A binder for this site on the DUF952 domain-containing protein from Demequina has to satisfy two kinds of chemistry at once. A proline-rich loop offers nonpolar rings and backbone groups, while the neighbouring helix and strands add polar and charged side chains.

The target sequence is: MNLENREYYYHLALAEFWPPAPGEPYEQSTIDSTLQQEGYIHLSRASQVRHVADKFYKGREDVILLTIDSELLDSRVEFEKSPDHELPFPHLFGPIMQRAVIHTDRVQLDEDGLLLLDQLLPV

The starting binder, a nanobody (VHH), is: QVQLQESGGGLVQAGGSLRLSCAASGNISSIIQMGWYRQAPGKEREFVAGILNEFTNYADSVKGRFTISRDNAKNTVYLQMNSLKPEDTAVYYCAAETTTPEGLYWGQGTQVTVSS

The two are predicted to dock like this:
Amino acid sequence: MNLENREYYYHLALAEFWPPAPGEPYEQSTIDSTLQQEGYIHLSRASQVRHVADKFYKGREDVILLTIDSELLDSRVEFEKSPDHELPFPHLFGPIMQRAVIHTDRVQLDEDGLLLLDQLLPV
Amino acid sequence: QVQLQESGGGLVQAGGSLRLSCAASGNISSIIQMGWYRQAPGKEREFVAGILNEFTNYADSVKGRFTISRDNAKNTVYLQMNSLKPEDTAVYYCAAETTTPEGLYWGQGTQVTVSS
């Protein structure tokens, strides 16, 4: 297995929802939405996080970037196209168990009020 | 496997303070998050506070009065409980979420009693 090619997904979580209580899964989707309401948790590949951050999370100081190991997810992932992005997004049809989140970063803002992601995501 | 040992419970008057401790031992590297639940007589066990690295979360009923903290060198978490109310009377349980298949471990609990 080549660990350098291991697939990771990303999620922008609000600090009020991360971490869940011990023993509880994470069940939030895109800002203001839940797994129950949407039927899935919206995830991103590294190249897609900027688009989501700028569209929904601009100016926020309470955002945590979750790095998710796709091999530790317990539910199916389906790639589904969104109208405003050229590539499909990974949608997780179940909750994120805490063990699947292998790294977290508190996201700072740049001087223009945008989420500062450059050093947190692979090239 | 993880073992959790709580201490610091007792009887205190309303408005007073207590500090609970929970020492973890065993497979420490598997621990993702530690925290506290409580259970009053006749009620469901409810979440109180959790800590994962620098991130903390609190139940609304204790926010502003309770503070969770962690000493990584001692593998111990603390719950500083201030401005205690009779409604805080409960058995307080330490909990640890782990990467293992068992998932979640509990301590035996420590009684906190707040008299009016």

All structures and outcomes here are computed predictions, so experiments might show something different. Residues are numbered sequentially along each chain, without an antibody numbering scheme. Every substitution is in the binder, and the starting design is the first running best.

## Positions 32 and 55

What happens with valine in place of Ile32 in CDR1 and glycine in place of Phe55 in CDR2?

The candidate scores far below the starting design and is dropped. Ile32 rests against the target's Gln98 and Arg99, while Phe55 spans its Trp18, Pro19, Ile64, Thr104 and Arg106. The candidate has no reliable modelled placement. Losing the broad aromatic contact is a likely cause, although the shorter valine may contribute.

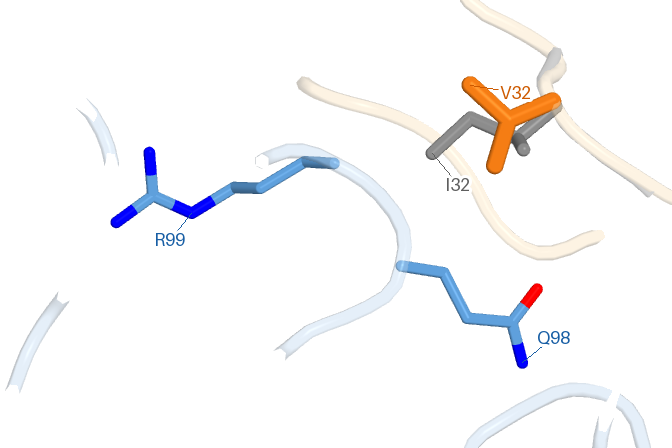
Valine in place of Ile32, overlaid on the earlier pose near target Gln98 and Arg99, with the old side chain gray, the new one orange and the target blue. Throughout, dashed lines are the polar contacts of just the one model drawn; the text goes by what most predictions agree on, which may be fewer bonds.

## Positions 52, 57 and 104

How does the binder fare with valine in place of Leu52 and arginine in place of Asn57 in CDR2, plus isoleucine in place of Leu104 in CDR3?

This set is predicted to be severely damaging, so the starting design stays. All three original residues meet the target loop: Leu52 at Trp18 and Pro19, Asn57 through a hydrogen bond to the Pro19 backbone, and Leu104 at Pro22 and Gly23. A long, charged arginine may fit poorly there, but no dependable complex emerges to show which substitution matters.

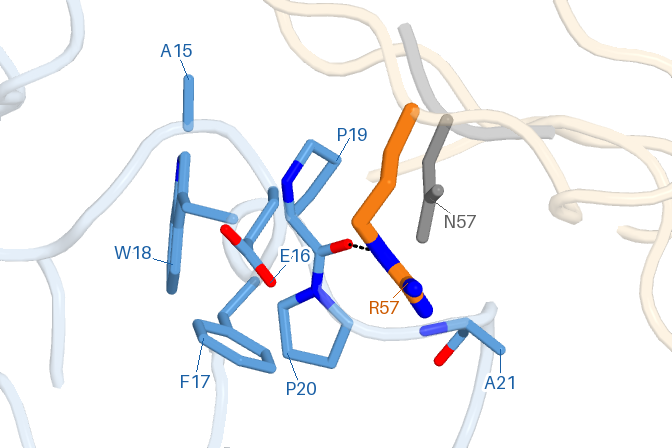
Arginine in place of Asn57, beside target residues Ala15 through Ala21.

## Positions 53 and 97

What comes of aspartate in place of Asn53 in CDR2 and leucine in place of Glu97 in CDR3?

The pair is predicted to be advantageous and enters the running best. Position 53 makes no lasting target contact either way. Glu97 touches the target's Pro22 and hydrogen-bonds to its Gln98 and Gly23 backbone, whereas leucine simply lies against Gln98. Elsewhere, binder Glu102 gains a salt bridge to target Arg99. That bridge, or no longer having to strip water from a carboxylate, may outweigh the lost hydrogen bonds.

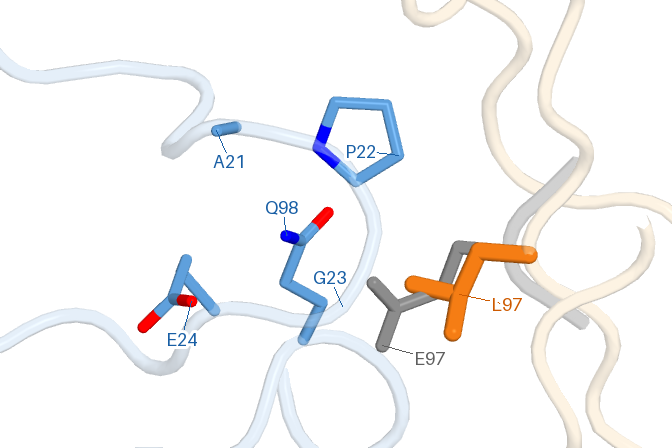
Leucine in place of Glu97, near target Pro22, Gly23 and Gln98.

## Positions 33, 35 and 55

What about valine in place of Gln33 and phenylalanine in place of Gly35 in CDR1, with aspartate in place of Phe55?

The candidate scores far below the running best and is set aside. Gln33 lies against the target's Pro19 and Pro22 and hydrogen-bonds to its Pro20 backbone and Gln98, while Gly35 just grazes Pro22. The new complex is too uncertain to read. Plausibly valine forfeits those bonds, phenylalanine crowds the loop, and aspartate suits the patch around target Trp18 and Ile64 poorly.

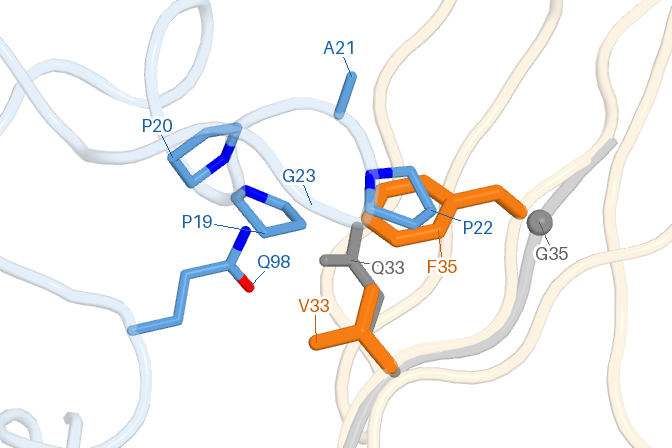
Valine in place of Gln33 and phenylalanine in place of Gly35, overlaid on the earlier pose near target Pro19 through Gly23 and Gln98.

## Position 52

What does alanine in place of Leu52 do?

It scores above the running best and is carried forward. Leucine touches the target's Trp18 and Pro19, while alanine reaches only Pro19. The contacts alone do not explain the gain, though a small methyl group may let the target loop settle more comfortably against CDR2.

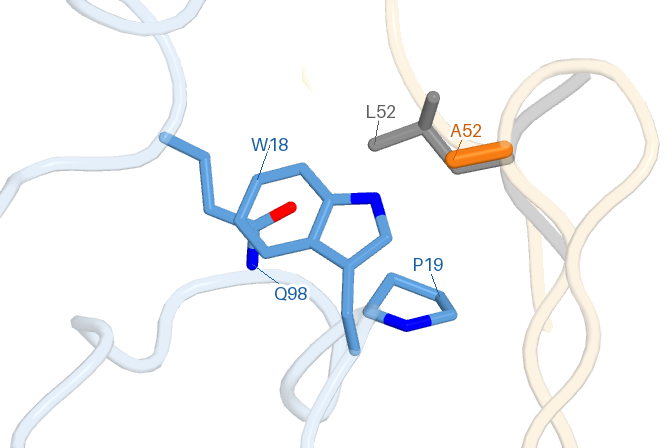
Alanine in place of Leu52, with target Trp18, Pro19 and Gln98.

## Positions 97 and 102

How does CDR3 respond to glutamate in place of Leu97 and lysine in place of Glu102?

The combination is predicted to be damaging and is not kept. Glu97 recovers its hydrogen bonds to the target's Gly23 backbone and Gln98. Lys102, however, loses the salt bridge to target Arg99 and only brushes target Met97, and binder Thr99 also loses touch with that arginine. Repulsion between positive charges is a reasonable explanation, but its effect cannot be separated from that of Glu97.

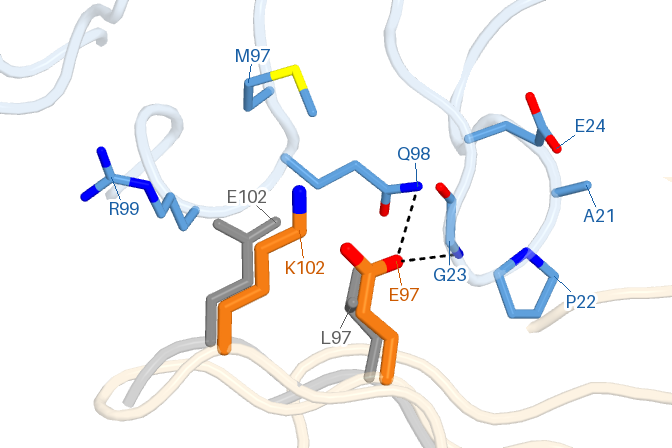
Glutamate in place of Leu97 and lysine in place of Glu102, near target Gly23, Met97, Gln98 and Arg99.

## Positions 52 and 97

What follows from leucine in place of Ala52 together with glutamate in place of Leu97?

This candidate scores far below the running best, which stands. Leu52 regains the target's Trp18, and Glu97 touches its Pro22, Gly23 and Gln98 with the earlier hydrogen bonds restored. More contact evidently need not mean stronger predicted binding. The drop is larger than the gain from alanine alone, which suggests that leucine is also preferable to glutamate at position 97.

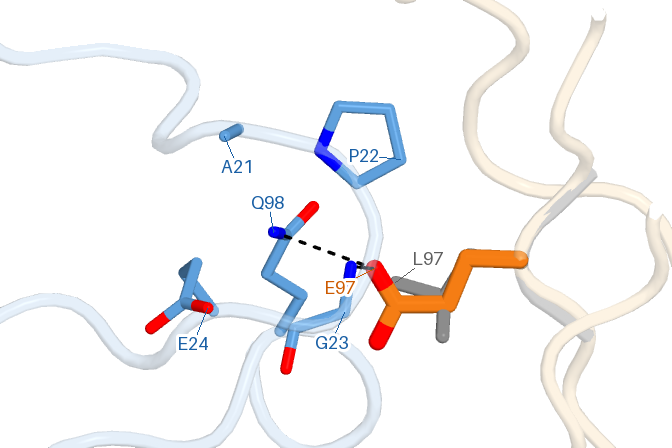
Glutamate in place of Leu97, beside target Pro22, Gly23 and Gln98.

## Positions 101, 102 and 103

What if CDR3 carries asparagine in place of Pro101, aspartate in place of Glu102 and aspartate in place of Gly103?

Together they are predicted to be advantageous, and all three join the running best. Asp102 keeps the salt bridge to target Arg99, while positions 101 and 103 have no persistent target contact before or after.

Other binder residues shift. Ile32 gains contact with target Arg99 as Thr99 loses it, and framework Tyr37 moves its hydrogen bond from the backbone of target Pro22 to that of Gly23. Asn57 settles against target Pro19 and gives up a bond to the target's Glu16 backbone. The benefit may therefore come indirectly, through loop shape or charge.

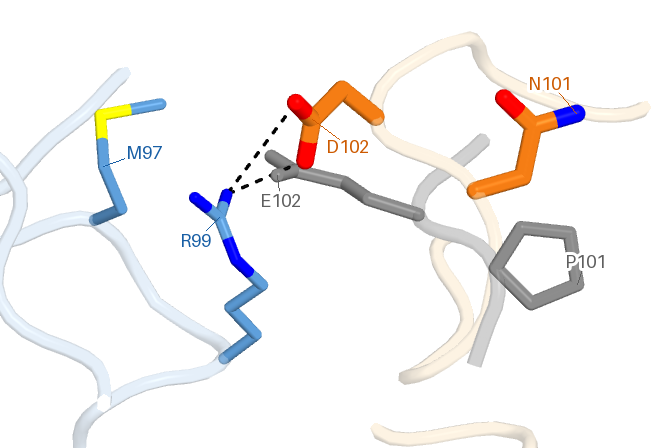
Aspartate in place of Glu102 and asparagine in place of Pro101, with target Met97 and Arg99.

## Positions 52 and 57

How do serine in place of Ala52 and aspartate in place of Asn57 fare?

They are predicted to be severely damaging and are discarded. Ala52 and Asn57 both touch target Pro19, and the candidate finds no convincing bound arrangement. A proline backbone can only accept a hydrogen bond, which asparagine can donate and charged aspartate cannot. That mismatch is a likely cause, though serine also puts a polar group beside the nonpolar ring.

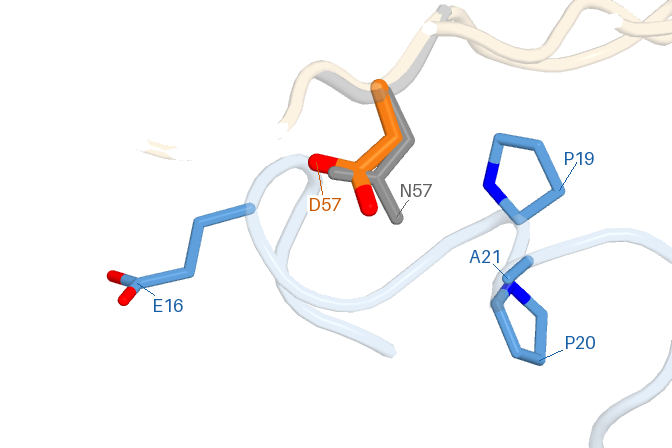
Aspartate in place of Asn57, overlaid on the earlier pose near target Glu16 and Pro19 through Ala21.

## Positions 32, 97 and 104

What is the effect of leucine in place of Ile32, arginine in place of Leu97 and phenylalanine in place of Leu104?

The result scores far below the running best and goes no further. Beforehand, Ile32 meets target Arg99, Leu97 meets target Pro22 and Gln98, and Leu104 covers target Pro22 and Gly23. Afterwards the binder cannot be placed with confidence. Added bulk and charge around Pro22 may be responsible.

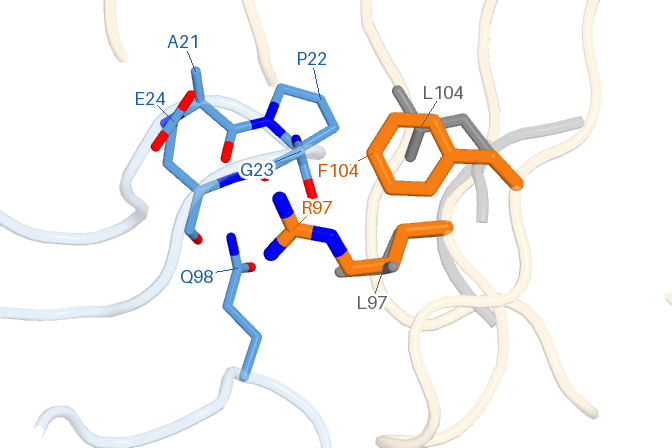
Arginine in place of Leu97 and phenylalanine in place of Leu104, overlaid on the earlier pose near target Pro22, Gly23 and Gln98.

## Position 33

What happens with tyrosine in place of Gln33?

This single substitution is predicted to be severely damaging, so glutamine stays. Its slender side chain fits against the target's Pro19 and Pro22 while its amide bonds to the Pro20 backbone and Gln98. Tyrosine yields no trustworthy complex, probably because a large, rigid ring cannot reproduce that geometry.

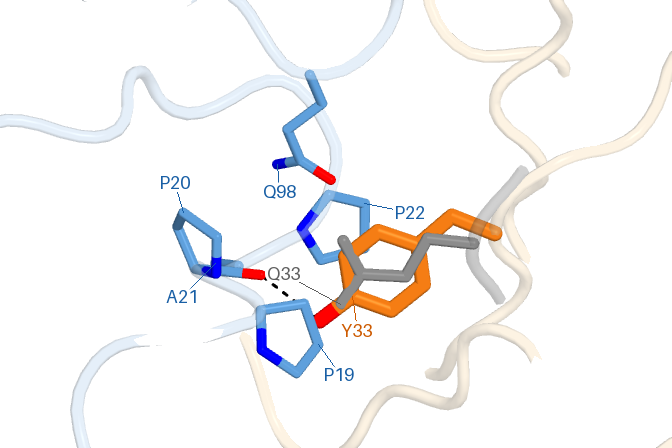
Tyrosine in place of Gln33, among target Pro19 through Pro22 and Gln98.

## Position 55

How does tryptophan in place of Phe55 compare?

It is predicted to be tolerated, scoring about level with the running best, which keeps phenylalanine. Both rings lie against the target's Trp18, Ile64, Thr104 and Arg106. Tryptophan adds a hydrogen bond to that threonine without a clear benefit, suggesting that covering the patch is what matters.

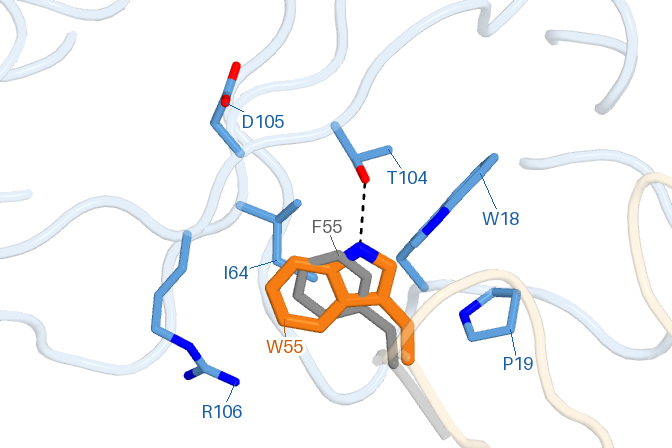
Tryptophan in place of Phe55, with target Trp18, Ile64, Thr104 and Arg106.

## Position 104

What does lysine in place of Leu104 do?

The candidate scores below the running best and is left behind. Leucine covers the target's Pro22 and Gly23, whereas lysine touches Pro22 and hydrogen-bonds to its backbone. Binder Tyr37 switches its bond from target Gly23 back to Pro22, and binder Leu97 picks up contact with Gly23. The new bond may not repay the cost of holding a charge against this largely nonpolar stretch.

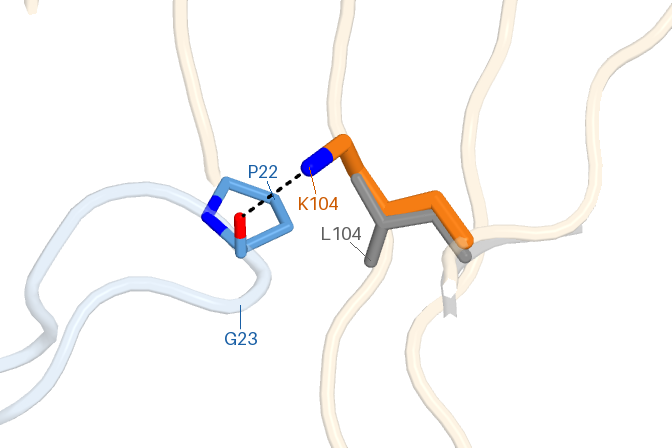
Lysine in place of Leu104, beside target Pro22 and Gly23.

## Positions 32 and 55 again

What comes of leucine in place of Ile32 with glutamine in place of Phe55?

The pair is predicted to be strongly damaging, and neither is adopted. Leu32 preserves the contact with target Arg99. Gln55 still reaches the target's Trp18 and Ile64 but loses its Thr104 and Arg106. This points to the missing aromatic ring, although a cost from Leu32 cannot be excluded.

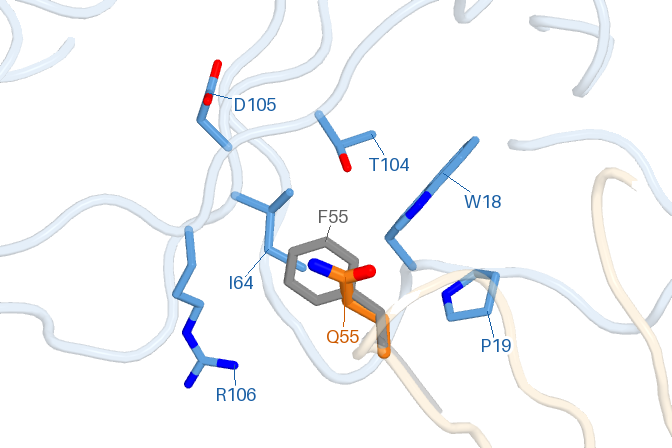
Glutamine in place of Phe55, with target Trp18, Ile64, Thr104 and Arg106.

## Position 104 again

How does the binder fare with proline in place of Leu104?

Proline is predicted to be tolerated, with about the same result, so the running best retains leucine. The new residue touches target Gly23 but not Pro22, which also loses binder Leu97 and gains binder Ala95. Binder Tyr37 returns its bond to the Pro22 backbone, and Asn57 trades close contact with target Pro19 for a bond to the target's Glu16 backbone. These shifts appear to balance out.

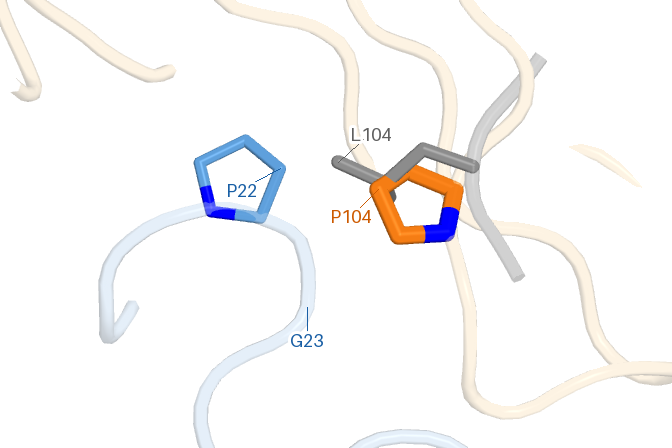
Proline in place of Leu104, beside target Pro22 and Gly23.

## Positions 35, 56 and 102

What about glutamine in place of Gly35, alanine in place of Thr56 in CDR2 and tyrosine in place of Asp102?

This candidate scores far below the running best and is not retained. Gly35 only skims target Pro22, as Thr56 does target Trp18 and Pro19, while Asp102 pairs with target Arg99. No reliable placement remains to inspect. Tyrosine cannot form the salt bridge and glutamine may crowd the loop, but the blame cannot be assigned to one substitution.

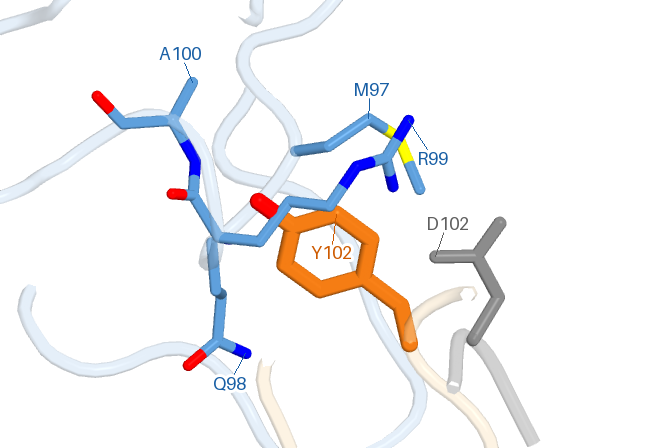
Tyrosine in place of Asp102, overlaid on the earlier pose near target Met97 through Ala100.

## What does this target want from a binder?

The overall best design is: QVQLQESGGGLVQAGGSLRLSCAASGNISSIIQMGWYRQAPGKEREFVAGIADEFTNYADSVKGRFTISRDNAKNTVYLQMNSLKPEDTAVYYCAALTTTNDDLYWGQGTQVTVSS

It differs from the start by Ala52, Asp53, Leu97, Asn101, Asp102 and Asp103, and scores far above it. Its interface is confidently predicted, and in this model binder Asp53 hydrogen-bonds to target Thr104.

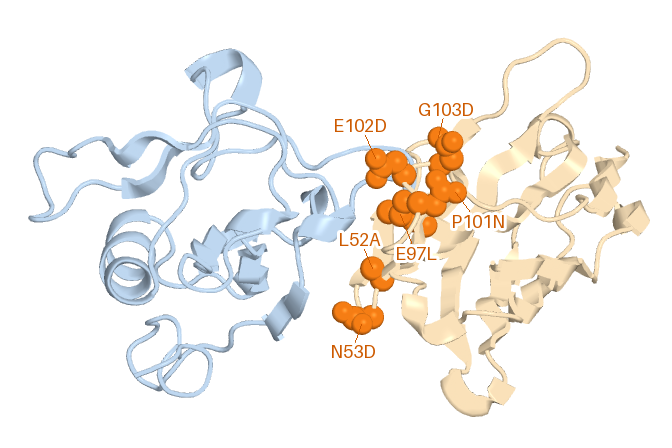
The whole final complex, with the target pale blue, the binder pale orange and the side chains that differ from the start as orange spheres.

The predictions favor a close, mostly nonpolar fit around the target's proline-rich loop. On the binder, that means a small alanine at 52, leucine over glutamate at 97, and leucine or proline at 104, alongside the unvaried framework residues Tyr37 and Phe47. The amides of Gln33 and Asn57 supply hydrogen bonds to the loop's backbone. Beyond the loop, the models favor an aromatic ring at 55 across the target's Trp18, Ile64, Thr104 and Arg106, and an acidic residue at 102 facing its Arg99.

The clearest things to avoid are tyrosine at binder position 33, lysine at 104 and a return to leucine at 52, each compared on its own. Combined substitutions also argue, less directly, against bulk at 35, losing the ring at 55, charge at 57 or 97, and removing the negative charge at 102.